The target is the bacterial crossover junction endodeoxyribonuclease RuvC.

Target sequence: MVIIGIDPGLHITGYSVLESEGPKIRVLEAGIISTGKRAAFEDKLGEIFAEVGKIIAQFKPDYMAVEELYSHYTHPRTAIIMGHARGMVFLQAARNKVPIVSYASTRIKKSLTGNGRATKGQMQKMICAMLNIKQALYSPDTADALAAALCHHNALMGKRGR

Starting minibinder sequence: MEVYTLKLNELPKEDEKAIEERVLKLAEKGIDEYERAFSVEDSKGNTSKAQFAAIFNPETGKVTGVLYKQGFSEELLKKAIKEIIKSLDRRLQ

All structures and outcomes here are computed predictions, and none has been confirmed by experiment.

## Trial 1: R36K

Binder R36, on strand 2, lies against target Y15 and E29, forming a salt bridge with E29 and hydrogen bonds with Y15 and the I32 backbone. The R36K variant shows far poorer predicted binding, so the starting design remains the parent.

Lysine keeps the packing and the Y15 bond but loses the other two links. Positive charge alone seems insufficient, probably because arginine's broad guanidinium group can serve several partners at once.

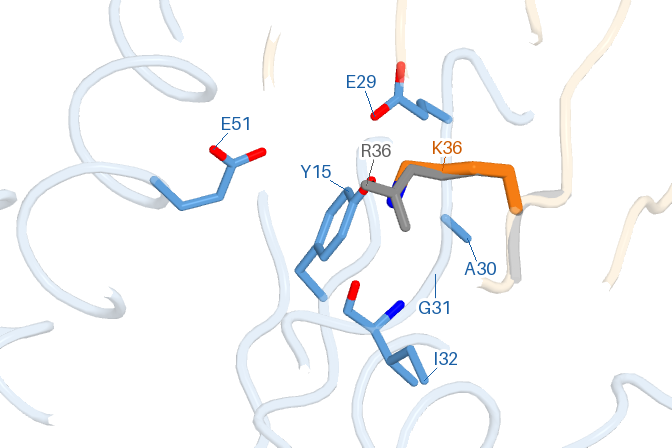
R36K, with the old side chain in gray, the new one in orange, and target residues including Y15, E29 and I32 in blue. The close-ups each come from a single predicted structure, whose polar contacts are dashed; some don't hold up in repeat predictions, and the text doesn't count them.

## Trial 2: F38E and A53I

Binder F38, on strand 2, only grazes target V27, L28 and E29, while A53, on strand 3, has no lasting contact. Following these substitutions, the binder is expected to bind far less tightly, and neither is kept.

The variant cannot be placed reliably on the target, so contacts offer no explanation. Either change might disturb the binder's own sheet.

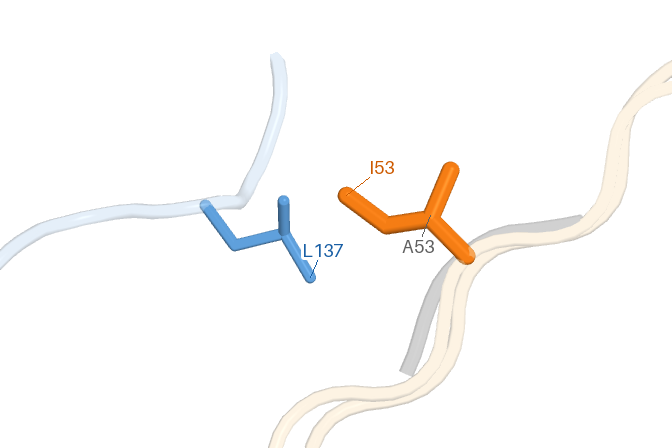
A53I near target L137, with the variant laid onto the parent's pose.

## Trial 3: Q70W

On strand 4, binder Q70 hydrogen-bonds to the backbone of target N132 and K134 and rests against I133 and K134. Modelled binding after Q70W remains comparable, and the parent stays.

Tryptophan retains only the I133 packing. Elsewhere, binder K49 gains a bond to the target L131 backbone and binder R36 a salt bridge with target E51. These may compensate, or the glutamine's bonds may contribute little.

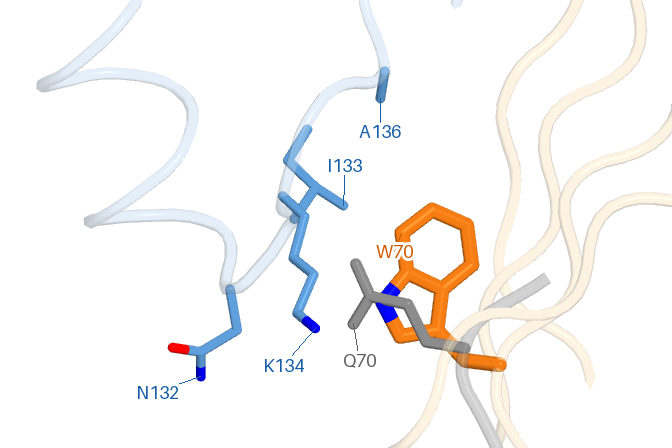
Q70W beside target N132, I133 and K134.

## Trial 4: R36M and E41A

Both substitutions fall on binder strand 2, where R36 engages target Y15, E29 and I32 and E41 has no regular partner. Their predicted effect is to weaken binding greatly, and they are dropped.

Methionine touches E29 but makes none of arginine's polar links, and neighboring binder E35 loses contacts with target Y138 and the S139 backbone. The missing guanidinium is a likely cause, as with lysine, though E41A may contribute.

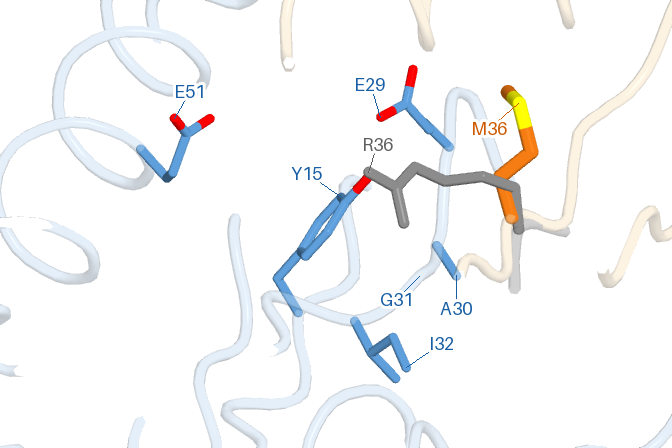
R36M among target Y15, E29 and I32.

## Trial 5: E28G and I31L

Binder E28, in helix 1, hydrogen-bonds through its backbone to target R38, and binder I31, in the following loop, sits against target S34. It seems that the pair, placed in the parent, is unfavorable to predicted binding, and it is set aside.

Glycine loses the R38 bond and leucine shifts to target T35. A more flexible helix or a differently branched side chain could reposition this loop, but the trial does not separate the two.

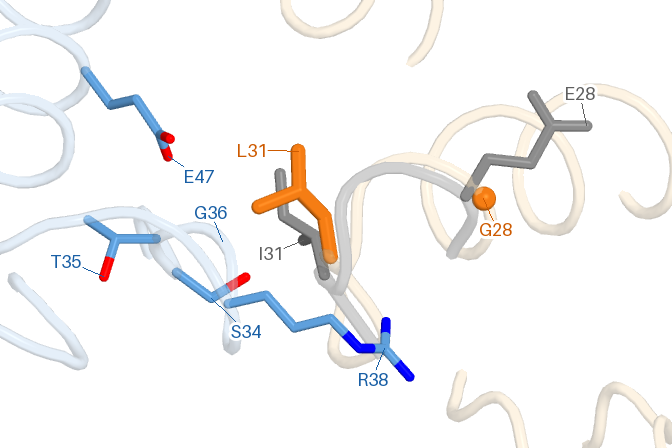
E28G and I31L near target S34, T35 and R38.

## Trial 6: D32L and E41F

Binder loop residue D32 forms a salt bridge with target K37, while E41, on binder strand 2, makes no consistent contact. The double variant shows much poorer computed binding and is not kept.

No dependable bound arrangement emerges. Leucine cannot pair with a lysine's charge, which may matter, but the loss cannot be assigned to either substitution.

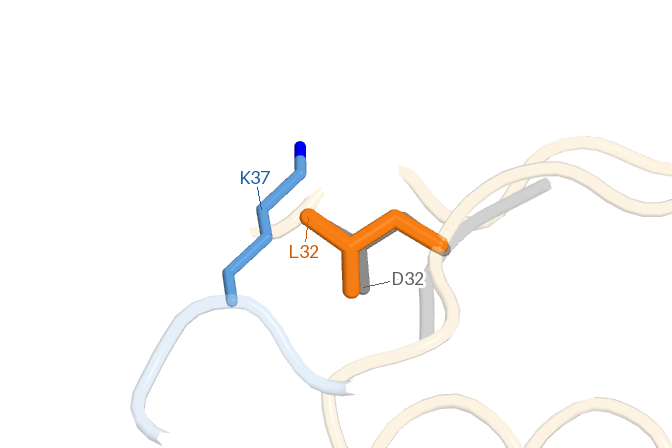
D32L near target K37, with the variant superimposed on the parent's pose.

## Trial 7: E83Y

Binder E83, in helix 2, has no stable contact with the target. Following E83Y, the binder is predicted to bind more tightly, and this variant becomes the parent.

Tyrosine lies against target E29 and hydrogen-bonds to it and to the L28 backbone. Binder S39 gives up some contact with target R26 and V27, and the salt bridge to target E51 passes from binder R90 to R91. The gain plausibly comes from replacing a negative charge near E29 with a longer, neutral hydrogen-bond donor.

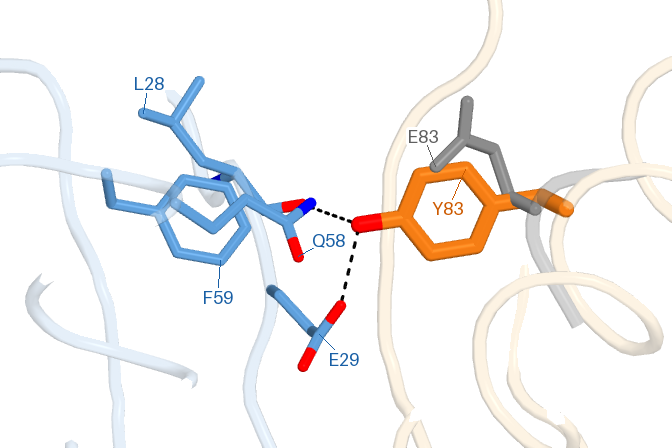
E83Y beside target L28, E29, Q58 and F59.

## Trial 8: G30A and R36H

Binder loop residue G30 shares a backbone hydrogen bond with target K37, and binder R36 links target Y15, E29 and I32. Predicted binding after these substitutions deteriorates sharply, leaving the parent unchanged.

The variant's placement is too uncertain to interpret. Histidine is shorter than arginine and mostly neutral, and alanine may strain a loop shaped around glycine, so either could be responsible.

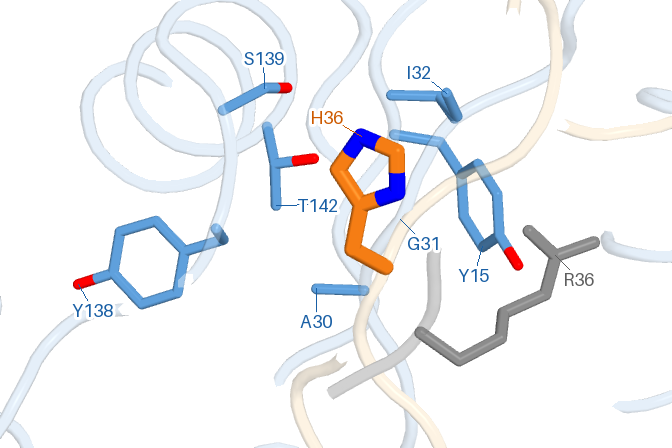
R36H overlaid on the parent's pose, near target Y15, A30 and I32.

## Trial 9: K7F and R90K

Binder K7, on strand 1, has no persistent target contact. R90, in binder helix 2, forms a salt bridge with target E29, hydrogen-bonds to Y15 and Q58, and meets K54 through packing and a backbone bond. What the pair does to modelled binding is weaken it severely, and it is not carried forward.

K90 keeps the bonds to Q58 and K54 but loses Y15 and E29, and binder Y83 no longer rests on E29. These losses might matter, but so might an effect of K7F on the binder's fold.

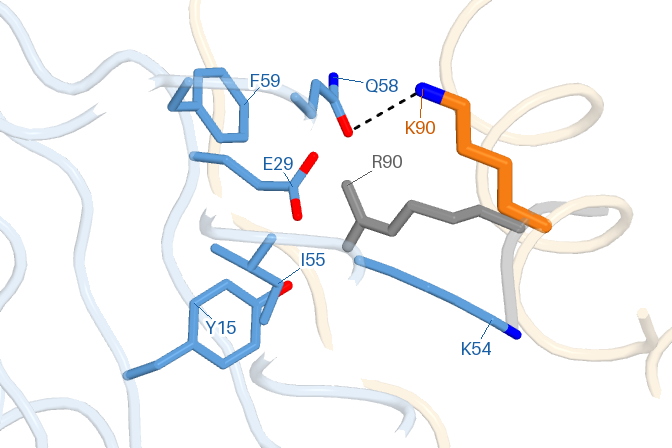
R90K among target Y15, E29, K54 and Q58.

## Trial 10: K49F

In the parent, binder K49 on strand 3 leans against target N132. K49F appears favorable to predicted binding and joins E83Y in the new parent.

Phenylalanine settles against target V27 and I133, two hydrophobic residues that probably suit an aromatic ring better than a charged amine. Nearby contacts also shift: binder Q51 gains packing with target Y138, while binder Y68 loses target L137.

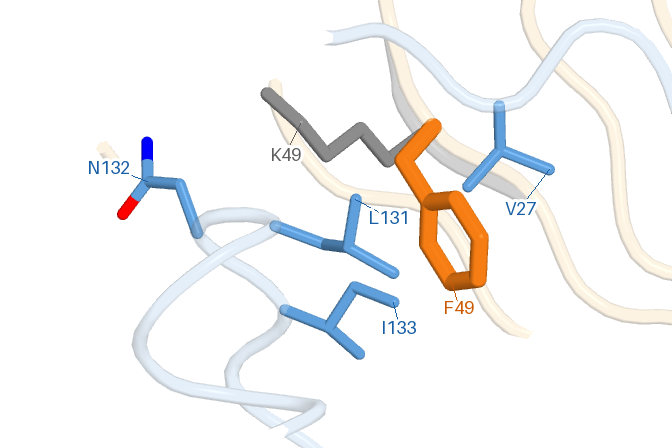
K49F beside target V27, N132 and I133.

## Trial 11: R36Q and Y83R

Binder R36 and Y83 both contact target E29, and R36 also bonds to Y15 and the I32 backbone. The variant carrying both substitutions shows poorer predicted binding, so the parent stands.

Glutamine only brushes the site, and R83 bonds to the target L28 backbone instead of E29. An arginine at 83 apparently does not replace the one at 36, although the cost of each substitution is unresolved.

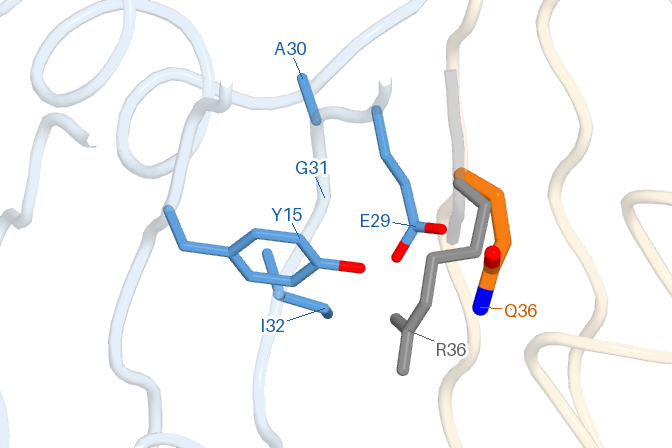
R36Q near target Y15, E29, A30 and G31.

## Trial 12: Y68D

Binder Y68, on strand 4, rests against target Q135. Following Y68D, the binder is expected to bind about as tightly as the parent, which is retained.

Aspartate still touches Q135 and adds packing and a hydrogen bond with target Y138. The aromatic ring seems dispensable here, perhaps because this target loop also offers polar partners.

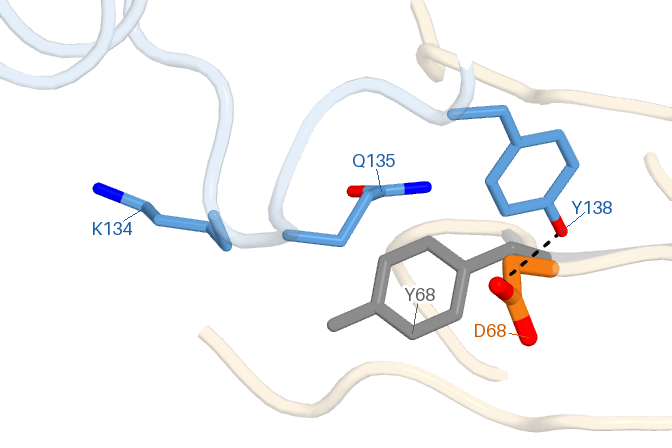
Y68D beside target K134, Q135 and Y138.

## Trial 13: S39T and K69L

Binder S39, on strand 2, touches target R26 and hydrogen-bonds to the V27 backbone through both its main chain and its side chain. Binder K69, on strand 4, has no steady partner on the target. Computed binding after these substitutions improves, and both enter the parent.

Threonine preserves serine's contacts, and L69 stays off the interface. Binder E41 gains a salt bridge with target R26, while binder Q51 and A53 lose packing with target Y138. Threonine's preference for strands may steady the pairing, or leucine may help the fold; neither is tested alone.

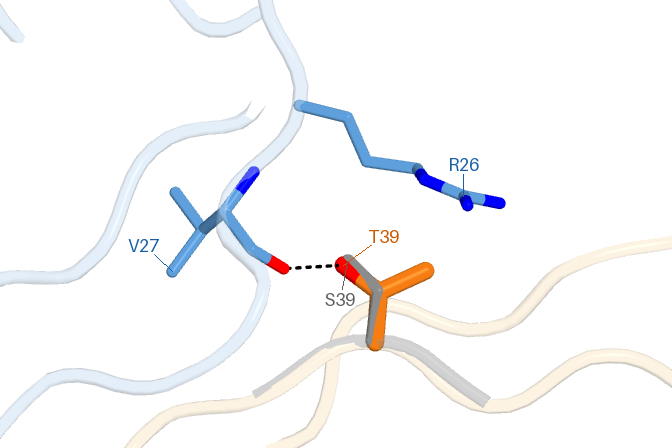
S39T beside target R26 and V27.

## Trial 14: Q70E

Binder Q70 lies against target I133 and K134 and bonds to the backbone of N132 and K134. The predicted effect of Q70E is to leave binding essentially as it is, and glutamine stays.

Glutamate keeps the packing and bonds to the backbone of K134 and Q135 instead. Together with Q70W, this suggests that the loop accepts quite different side chains.

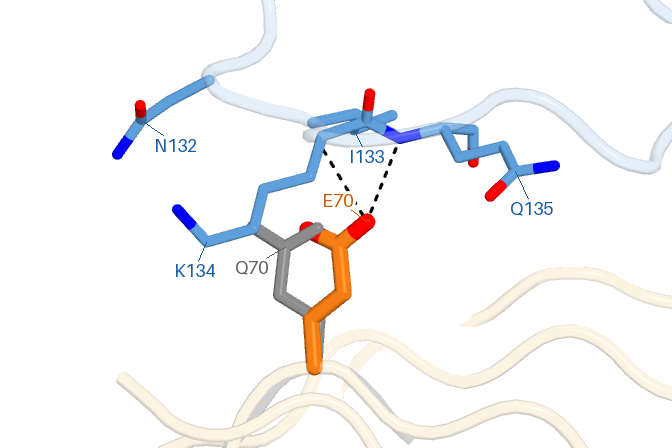
Q70E alongside target N132, I133, K134 and Q135.

## Trial 15: D32E and F49Y

Binder D32 pairs with target K37, and binder F49 covers target V27 and I133. Placed in the parent, these substitutions seem inconsequential for modelled binding and are not adopted.

E32 keeps the salt bridge and Y49 the hydrophobic contacts, although binder T39 and E41 lose their contacts with target R26. Conserving the charge and the ring probably explains the tolerance.

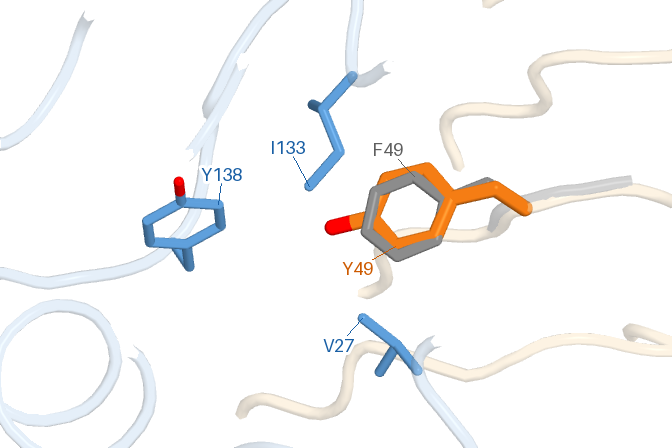
F49Y near target V27, I133 and Y138.

## Trial 16: R90K

Binder R90, which contacts target Y15, E29, K54 and Q58, now changes on its own. The R90K variant shows roughly unchanged predicted binding, and the parent keeps arginine.

Lysine again holds only the K54 and Q58 bonds, and binder R36 loses its salt bridge with E29, so these lost links appear dispensable here. The large drop in trial 9 may therefore reflect K7F or the combination, though the parents differ.

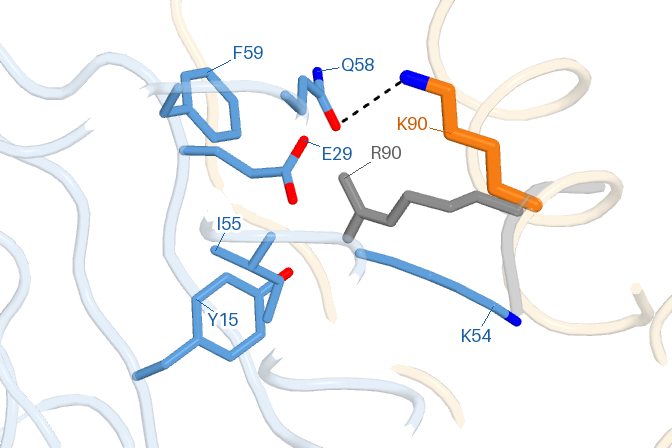
R90K with target Y15, E29, K54 and Q58.

## The best design and what the target favors

The best design carries S39T, K49F, K69L and E83Y. It is predicted to bind far better than the start, with a confidently modelled interface.

Final sequence: MEVYTLKLNELPKEDEKAIEERVLKLAEKGIDEYERAFTVEDSKGNTSFAQFAAIFNPETGKVTGVLYLQGFSEELLKKAIKYIIKSLDRRLQ

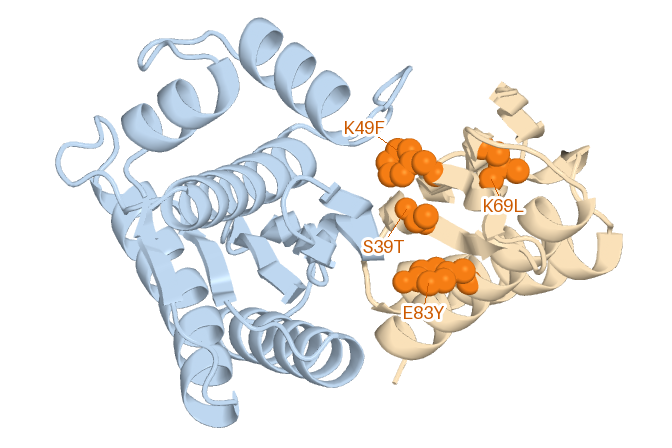
The whole final complex, with the target in pale blue, the binder in pale orange and side chains that differ from the start as orange spheres.

The predictions favor a binder whose strand 2 pairs with the target backbone, joining binder E35, A37 and T39 to target I32, A30 and V27. On that strand they favor arginine at 36, reaching target Y15, E29 and I32. Every variant replacing it fares worse, although only lysine is tested alone.

Around this core, the predictions favor an aromatic ring at binder 49 against target V27 and I133, and tyrosine at 83 against target E29. Threonine at 39 and leucine at 69 are supported as a pair. Either acidic residue at binder 32 maintains the salt bridge with target K37, while binder positions 68, 70 and 90 tolerate the single substitutions tried.

Beyond replacing R36, the predictions argue against the combinations F38E with A53I, D32L with E41F, K7F with R90K and, less strongly, E28G with I31L.